The target was a Fido domain-containing protein from Campylobacterales.

Target sequence: MRYLSLQEVQIMHDDMLDEIGGLKGANPKQIALLDSALTQIQNDDYYPNFIDKLTHLMFACVKFHPSLECNKRTALLIGDAFIMLNHKATPKDFYQRLEDVIVSVASDELSKDELAQILSAMLKGI

Starting minibinder sequence: YDEEIERYIRIIENAKSDDEIRDALHEAHKALREILEDDDDDARRRLLAYLRRLFRAARRALRRRAAARRQ

Predicted starting complex, target first:
Amino acid sequence: MRYLSLQEVQIMHDDMLDEIGGLKGANPKQIALLDSALTQIQNDDYYPNFIDKLTHLMFACVKFHPSLECNKRTALLIGDAFIMLNHKATPKDFYQRLEDVIVSVASDELSKDELAQILSAMLKGI
Amino acid sequence: YDEEIERYIRIIENAKSDDEIRDALHEAHKALREILEDDDDDARRRLLAYLRRLFRAARRALRRRAAARRQ
């Protein structure tokens, strides 16, 4: 299992902040949350398989401040990077389909378990 | 491989349909997986840098096309 580092995730998040005119490093609470999530998914007792780890990472990224667009964009990019680092094929429609899904997660219209089911289906349906 | 990925980025930036964006992004992902086969730190860093550029290019292209349809 290959994991993203906090530094790698911070760079991705800072890119998304830059797109909305924010300053790099301006969101230290989100970075601390992502650090915690990156540590948590390495515990196989609680996150035993790839989908459990992917789901938690993307869910945590969005739910801290669900109104922030940069967090939704960061979740999509982190998810793609985590898939690629673990030698999996990112689905052709990953960004198109998951953009709406991530919005539904942010608005509490989609549960963490439902996100996991969607991700599982997408990665098997390649 | 670097030249191939740079070409896909340019295709996305100049795309005239959503299908062109999606197809180029898919091919770029395939090329990136080949880079990562050696599993070294340089390949990892290059893959992540290209993925960030592909993501940004695809989002900008899709927004430009959506805006053009409204005009």
């Amino acid at each position: 299992m290959r994991y993203l580092s906090l530094q790698e995730v911070q760079i991705m998040h800072d890119d998304m902040l830059d797109e909305i005119g924010g300053l790099k490093g301006a969101n230290p609470k989100q970075i601390a949350l992502l650090d915690s999530a990156l540590t948590q998914i390495q515990n196989d007792d609680y996150y035993p398989n790839f989908i459990d780890k992917l789901t938690h990472l993307m869910f945590a990224c969005v739910k801290f401040h669900p109104s922030l667009e940069c967090n939704k964009r960061t979740a999509l990019l982190i998810g793609d990077a985590f898939i690629m680092l673990n030698h999996k094929a990112t689905p052709k429609d990953f960004y198109q389909r998951l953009e709406d899904v991530i919005v539904s997660v942010a608005s509490d219209e989609l549960s963490k378990d439902e996100l996991a089911q969607i991700l599982s289906a997408m990665l098997k349906g390649i | 491989y670097d030249e191939e990925i740079e070409r896909y980025i340019r295709i996305i930036e100049n795309a005239k349909s959503d299908d062109e964006i999606r197809d180029a992004l898919h091919e770029a992902h395939k090329a990136l997986r080949e880079i990562l086969e050696d599993d070294d730190d340089d390949a990892r860093r290059r893959l992540l840098a290209y993925l960030r550029r592909l993501f940004r290019a695809a989002r900008r292209a899709l927004r430009r096309r959506a805006a053009a349809r409204r005009q």

All structures, and the binding outcomes drawn from them, were computed rather than measured.

## Round 1: R44→M

R44→M was flagged as probably binding more loosely than the baseline, here the starting design. In binder helix 3, R44 had formed a salt bridge with target E8 and a hydrogen bond to the backbone of target Y3. Methionine lay against target E8 and L85 but supplied neither polar interaction, a plausible cause of the decline. The bridge from binder D39 to target R2 also disappeared, and R44 was retained.

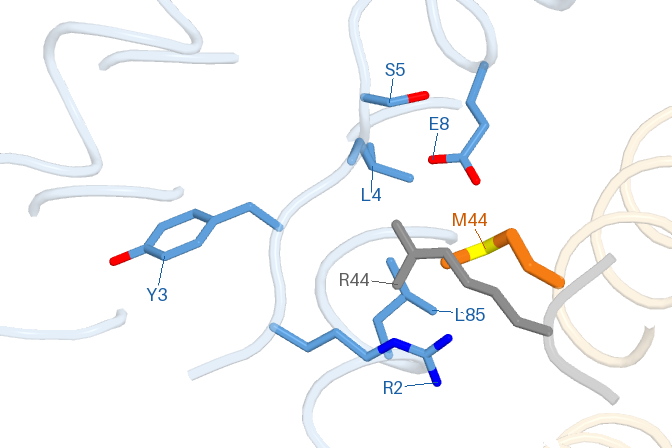
R44→M near target R2, Y3, E8 and L85, with the old side chain gray, the new one orange and target residues blue. Throughout, dashed lines are the polar contacts of just the one model drawn; the text goes by what most predictions agree on, which may be fewer bonds.

## Round 2: R56→G

When R56→G was introduced, predicted binding held steady. The helix 3 arginine had paired with target E19, which glycine scarcely reached. This salt bridge appeared dispensable, perhaps because binder R59 also paired with that glutamate. The baseline was unchanged.

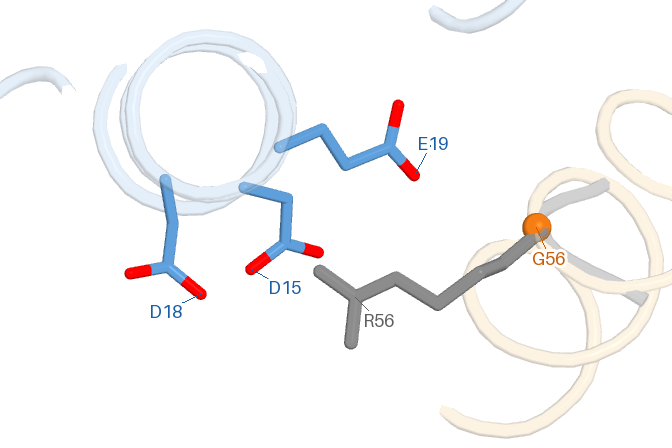
R56→G beside target D15, D18 and E19.

## Round 3: R59→S

Benchmarked against the baseline, R59→S ranked about equally for predicted binding. Serine at this helix 3 position gave up a salt bridge to target E19 but also removed a positive charge beside target R73. Binder R60 and R63 formed new bridges to that glutamate, which may have compensated. The edit was not kept.

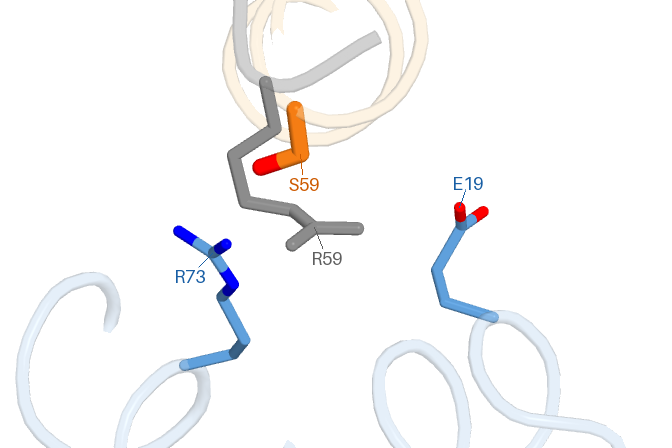
R59→S with target E19 and R73.

## Round 4: D39→E

With D39→E in place, modelled binding was about the same as for the baseline. The longer acid in this binder loop preserved the salt bridge to target R2 and added a hydrogen bond and packing with target H87. These additions brought no evident benefit, so D39 stayed.

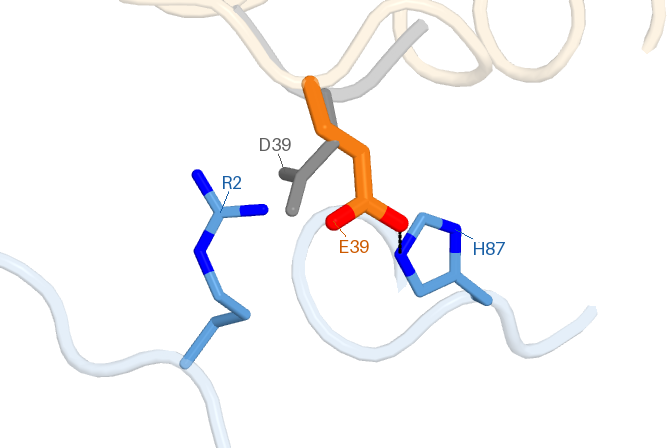
D39→E near target R2 and H87.

## Round 5: L32→I

L32→I was predicted to leave complex formation essentially unaffected. Both isomers rested against target M84 from binder helix 2, suggesting that this hydrophobic contact tolerated either branching pattern. Binder R33 lost its contact with target M84, and binder R56 its bridge to target E19, at no apparent cost. Leucine was retained.

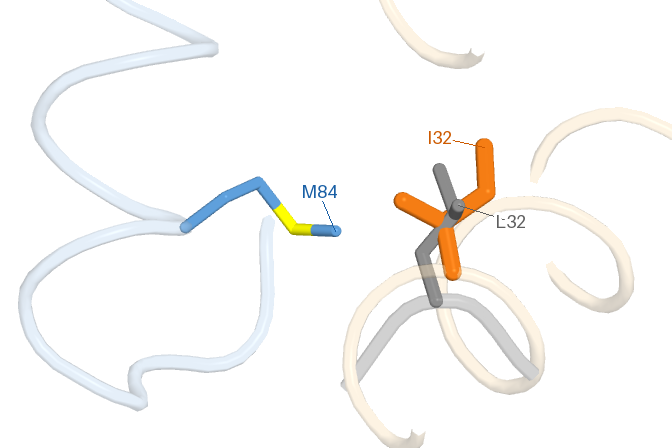
L32→I beside target M84.

## Round 6: H26→Y

H26→Y was flagged as probably indistinguishable from the baseline in predicted binding. Histidine in binder helix 2 had lain against target K92, and tyrosine did the same. Either ring can offer a flat surface to the lysine's aliphatic chain, and the larger one found no additional partner. The edit was set aside.

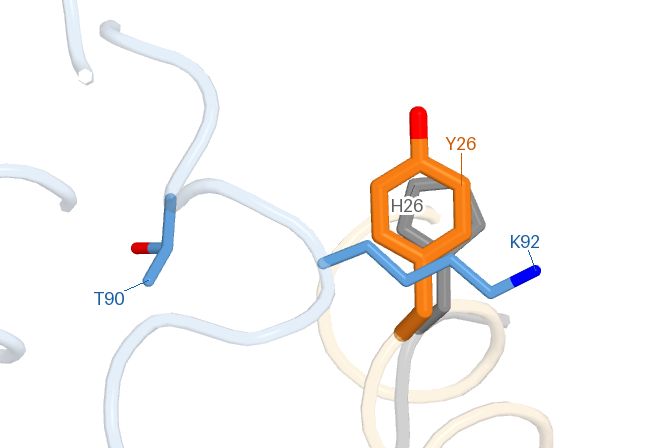
H26→Y with target T90 and K92.

## Round 7: F55→V

When F55→V was introduced, predicted binding improved. From binder helix 3, phenylalanine had touched target M16, R73, L76, L77 and Y95, of which valine kept only L77 and Y95. Binder L51 also replaced binder L47 against target M84.

The aromatic ring may have been too bulky for this site, with a compact hydrophobic side chain letting the helix settle better, although the contacts alone did not establish this. The variant became the baseline.

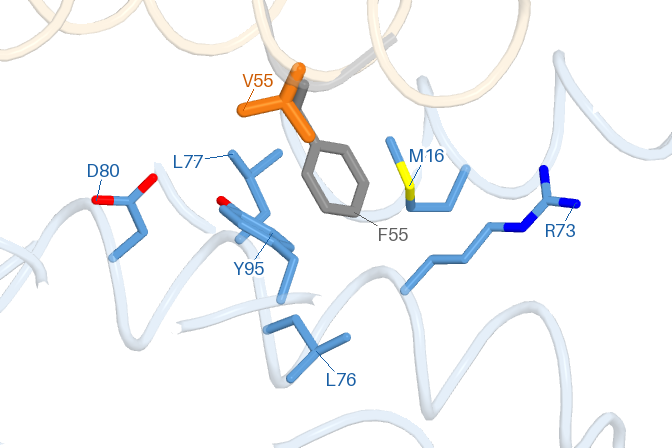
F55→V among target M16, R73, L76, L77 and Y95.

## Round 8: E20→A

Against the new baseline, E20→A ranked about equally for computed binding. Neither glutamate nor alanine at this position in binder helix 2 made a persistent contact with the target, consistent with the charge mattering little to the interface. E20 was retained.

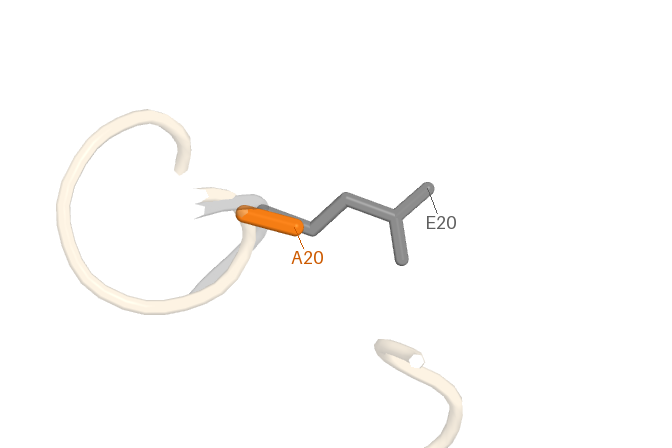
E20→A, with no target residue near enough to be drawn.

## Round 9: L36→M

With L36→M in place, predicted binding roughly matched the baseline. Methionine in binder helix 2 met target L85 and H87 as leucine had, suggesting that either nonpolar chain suited this surface. Contact with target M84 shifted from binder L51 back to binder L47 without evident effect. The edit was not carried forward.

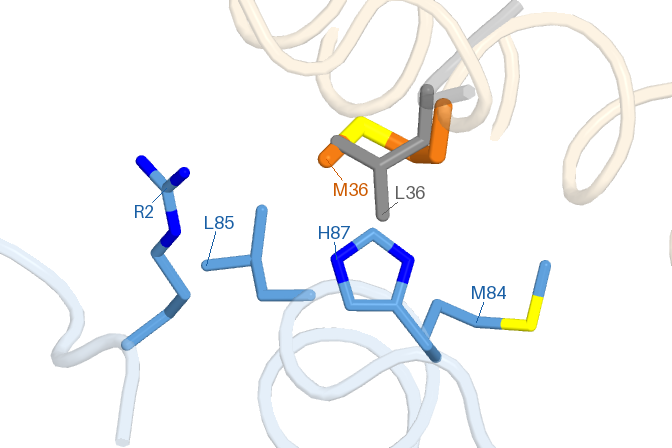
L36→M near target M84, L85 and H87.

## Round 10: R44→M

R44→M, now made alongside binder V55, was predicted to disfavor complex formation. Methionine touched target R2 and L85 but again forfeited the salt bridge to target E8 and the hydrogen bond to the target Y3 backbone. A decline in both backgrounds supported a need for arginine's charged, hydrogen-donating tip, and R44 stayed.

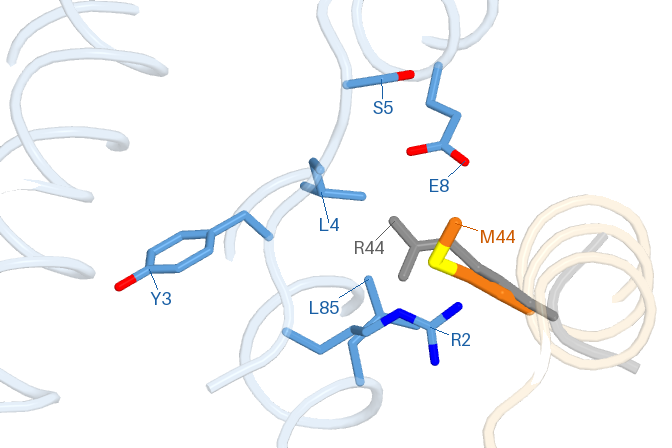
R44→M with target R2, Y3, E8 and L85.

## Round 11: H29→Y

H29→Y was flagged as probably looser than the baseline in modelled binding. Like histidine, tyrosine in binder helix 2 hydrogen-bonded to target D80 and contacted target M84 and T90. Binder R33 gained hydrogen bonds to the backbone of target H87 and K88, but binder L36, R44 and L51 lost packing against target H87, L85 and L77, respectively. Accommodating the longer ring may have disturbed the fit elsewhere. H29 was retained.

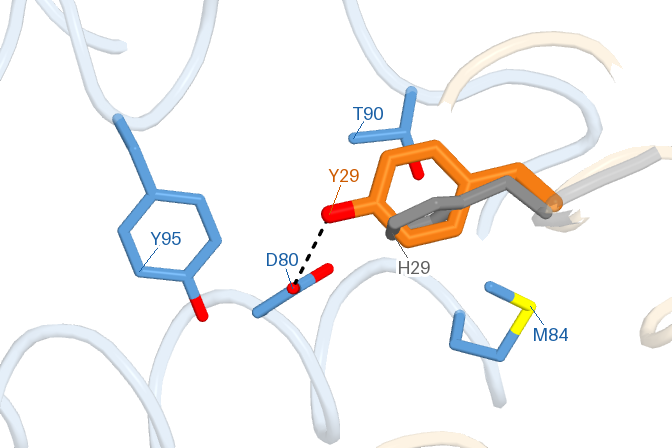
H29→Y among target D80, M84, T90 and Y95.

## Round 12: L47→A

When L47→A entered the design, predicted binding improved. Both side chains only grazed target M84 from binder helix 3, so direct contact did not explain the gain. Binder L36 and L48 picked up contacts with target M84 and L85, respectively, while binder H29 lost target M84 and binder L36 lost target H87. Removing bulk may have allowed the nearby leucines to sit better on this hydrophobic patch. A47 joined V55 in the baseline.

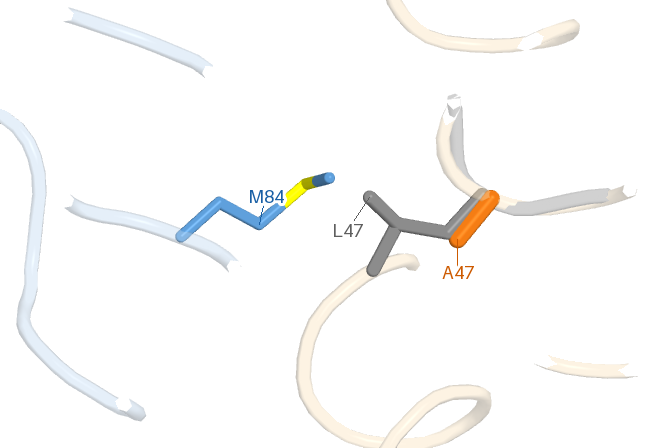
L47→A beside target M84.

## Round 13: R63→V

Benchmarked against the baseline, R63→V ranked about level for predicted binding. The helix 3 arginine had placed its positive charge near target R73, whereas valine had no lasting target contact. Binder L25 gained a contact with target Y95. Any repulsion relieved was apparently minor, and the edit was not kept.

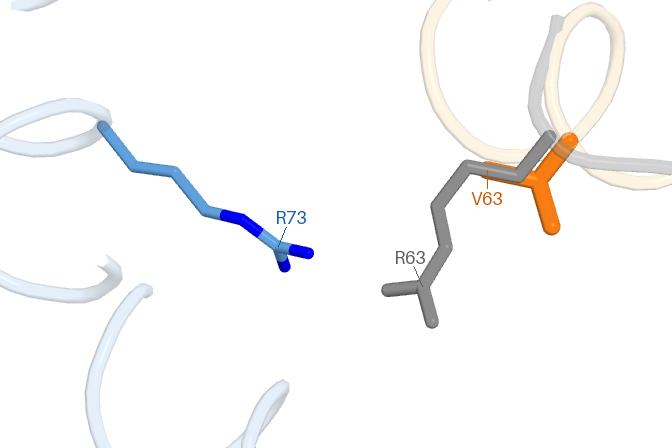
R63→V near target R73.

## Round 14: R59→E

With R59→E in place, computed binding was weaker than for the baseline. Glutamate formed a salt bridge with target R73 in place of arginine's bridge to target E19, and binder H26 gained a hydrogen bond to the target T90 backbone. Because serine had been tolerated here in the starting design, losing the original bridge seemed an insufficient explanation. A negative charge near target E19 may instead have cost more than the new pairing returned. R59 stayed.

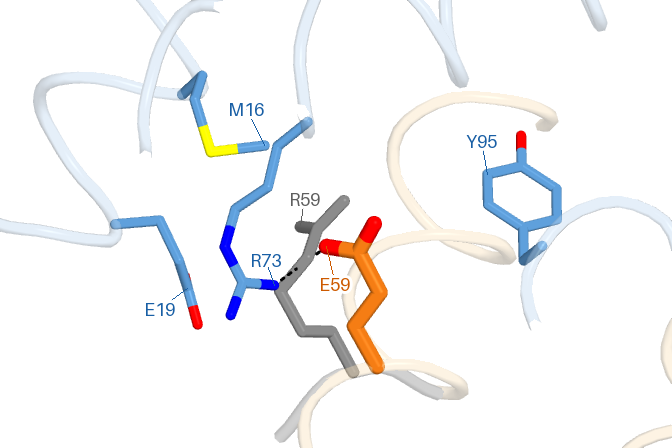
R59→E with target M16, E19, R73 and Y95.

## Round 15: L51→V

L51→V was expected to disfavor complex formation. Leucine in binder helix 3 had spanned target L77, D80, A81 and M84, whereas valine reached only L77 and M84. The shorter side chain probably left this stretch of helical target surface underfilled, and L51 was retained.

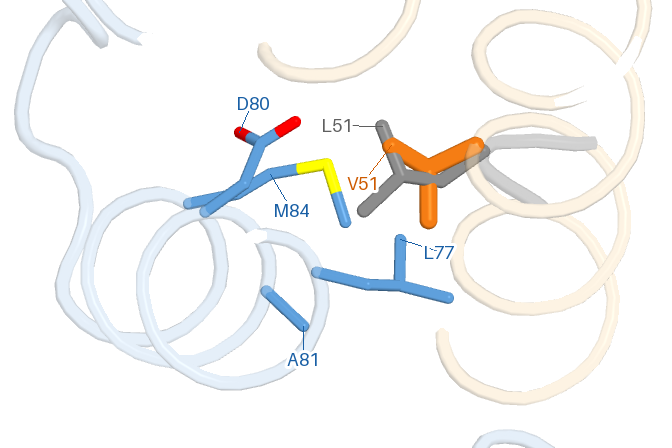
L51→V among target L77, D80, A81 and M84.

## Round 16: A31→V

A31→V was flagged as probably tighter than the baseline in predicted binding. Neither residue at this position in binder helix 2 touched the target consistently, so the contacts offered no explanation. The larger nonpolar side chain might have improved packing within the binder itself. V31 was carried forward with A47 and V55.

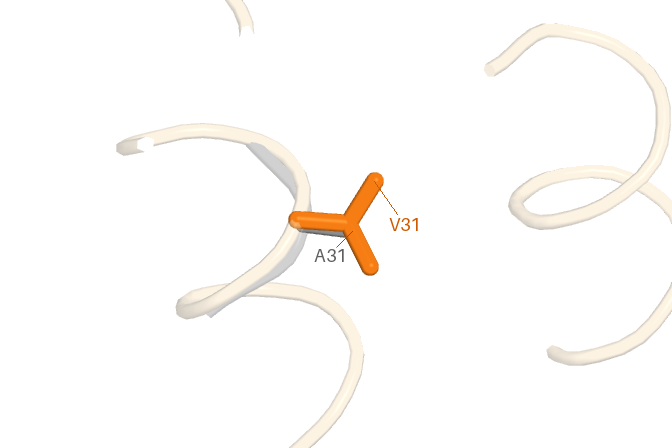
A31→V, with no target residue close enough to be shown.

## Round 17: A47→L

When A47→L was introduced, restoring the starting residue, predicted binding declined. Leucine only brushed target M84 and L85, while binder L36 lost its contact with target M84 and binder L48 its contact with target L85. Both contacts had appeared in round 12, strengthening the inference that bulk here hindered the surrounding packing. A new salt bridge from binder R56 to target D18, among other gains, did not compensate. A47 was retained.

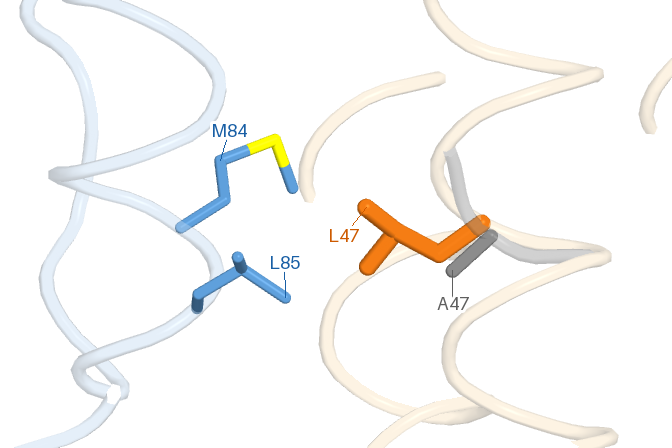
A47→L beside target M84 and L85.

## Final design and target preferences

The best design of the series carried A31→V/L47→A/F55→V. It ranked far above the start for predicted binding, and its interface was modelled with confidence.

Final sequence: YDEEIERYIRIIENAKSDDEIRDALHEAHKVLREILEDDDDDARRRALAYLRRLVRAARRALRRRAAARRQ

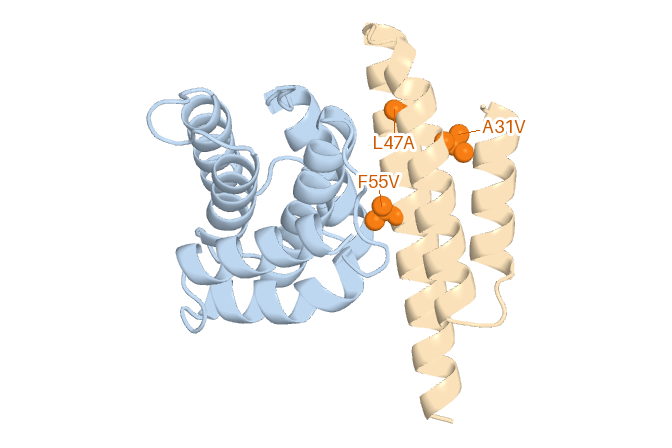
The final complex, with the target pale blue, the binder pale orange and the side chains changed by A31→V/L47→A/F55→V as orange spheres.

The predictions favored a hydrophobic binder face with carefully sized side chains. Binder L32, L36, L48 and L51 together covered target L77, A81, M84 and L85, and binder V55 met target L77 and Y95. Position 51 did better with leucine's reach than with valine, whereas position 55 preferred valine to phenylalanine. Similar nonpolar residues were tolerated at binder positions 32 and 36. Alanine was preferred to leucine at position 47, which made little direct contact, and valine to alanine at position 31, away from the interface.

Among the binder's polar positions, the clearest preference was for arginine at 44, engaging target E8 and the Y3 backbone, and histidine was favored over tyrosine at 29, beside target D80. Binder D23 and R52 bridged to target K92 and D15, respectively, but were never varied. Either acid served at binder position 39, and the arginines at 56, 59 and 63 could each be replaced singly by the uncharged residue tried. The predictions argued against methionine at binder position 44, a negative charge at 59, a shortened side chain at 51 and excess bulk at 29, 47 or 55.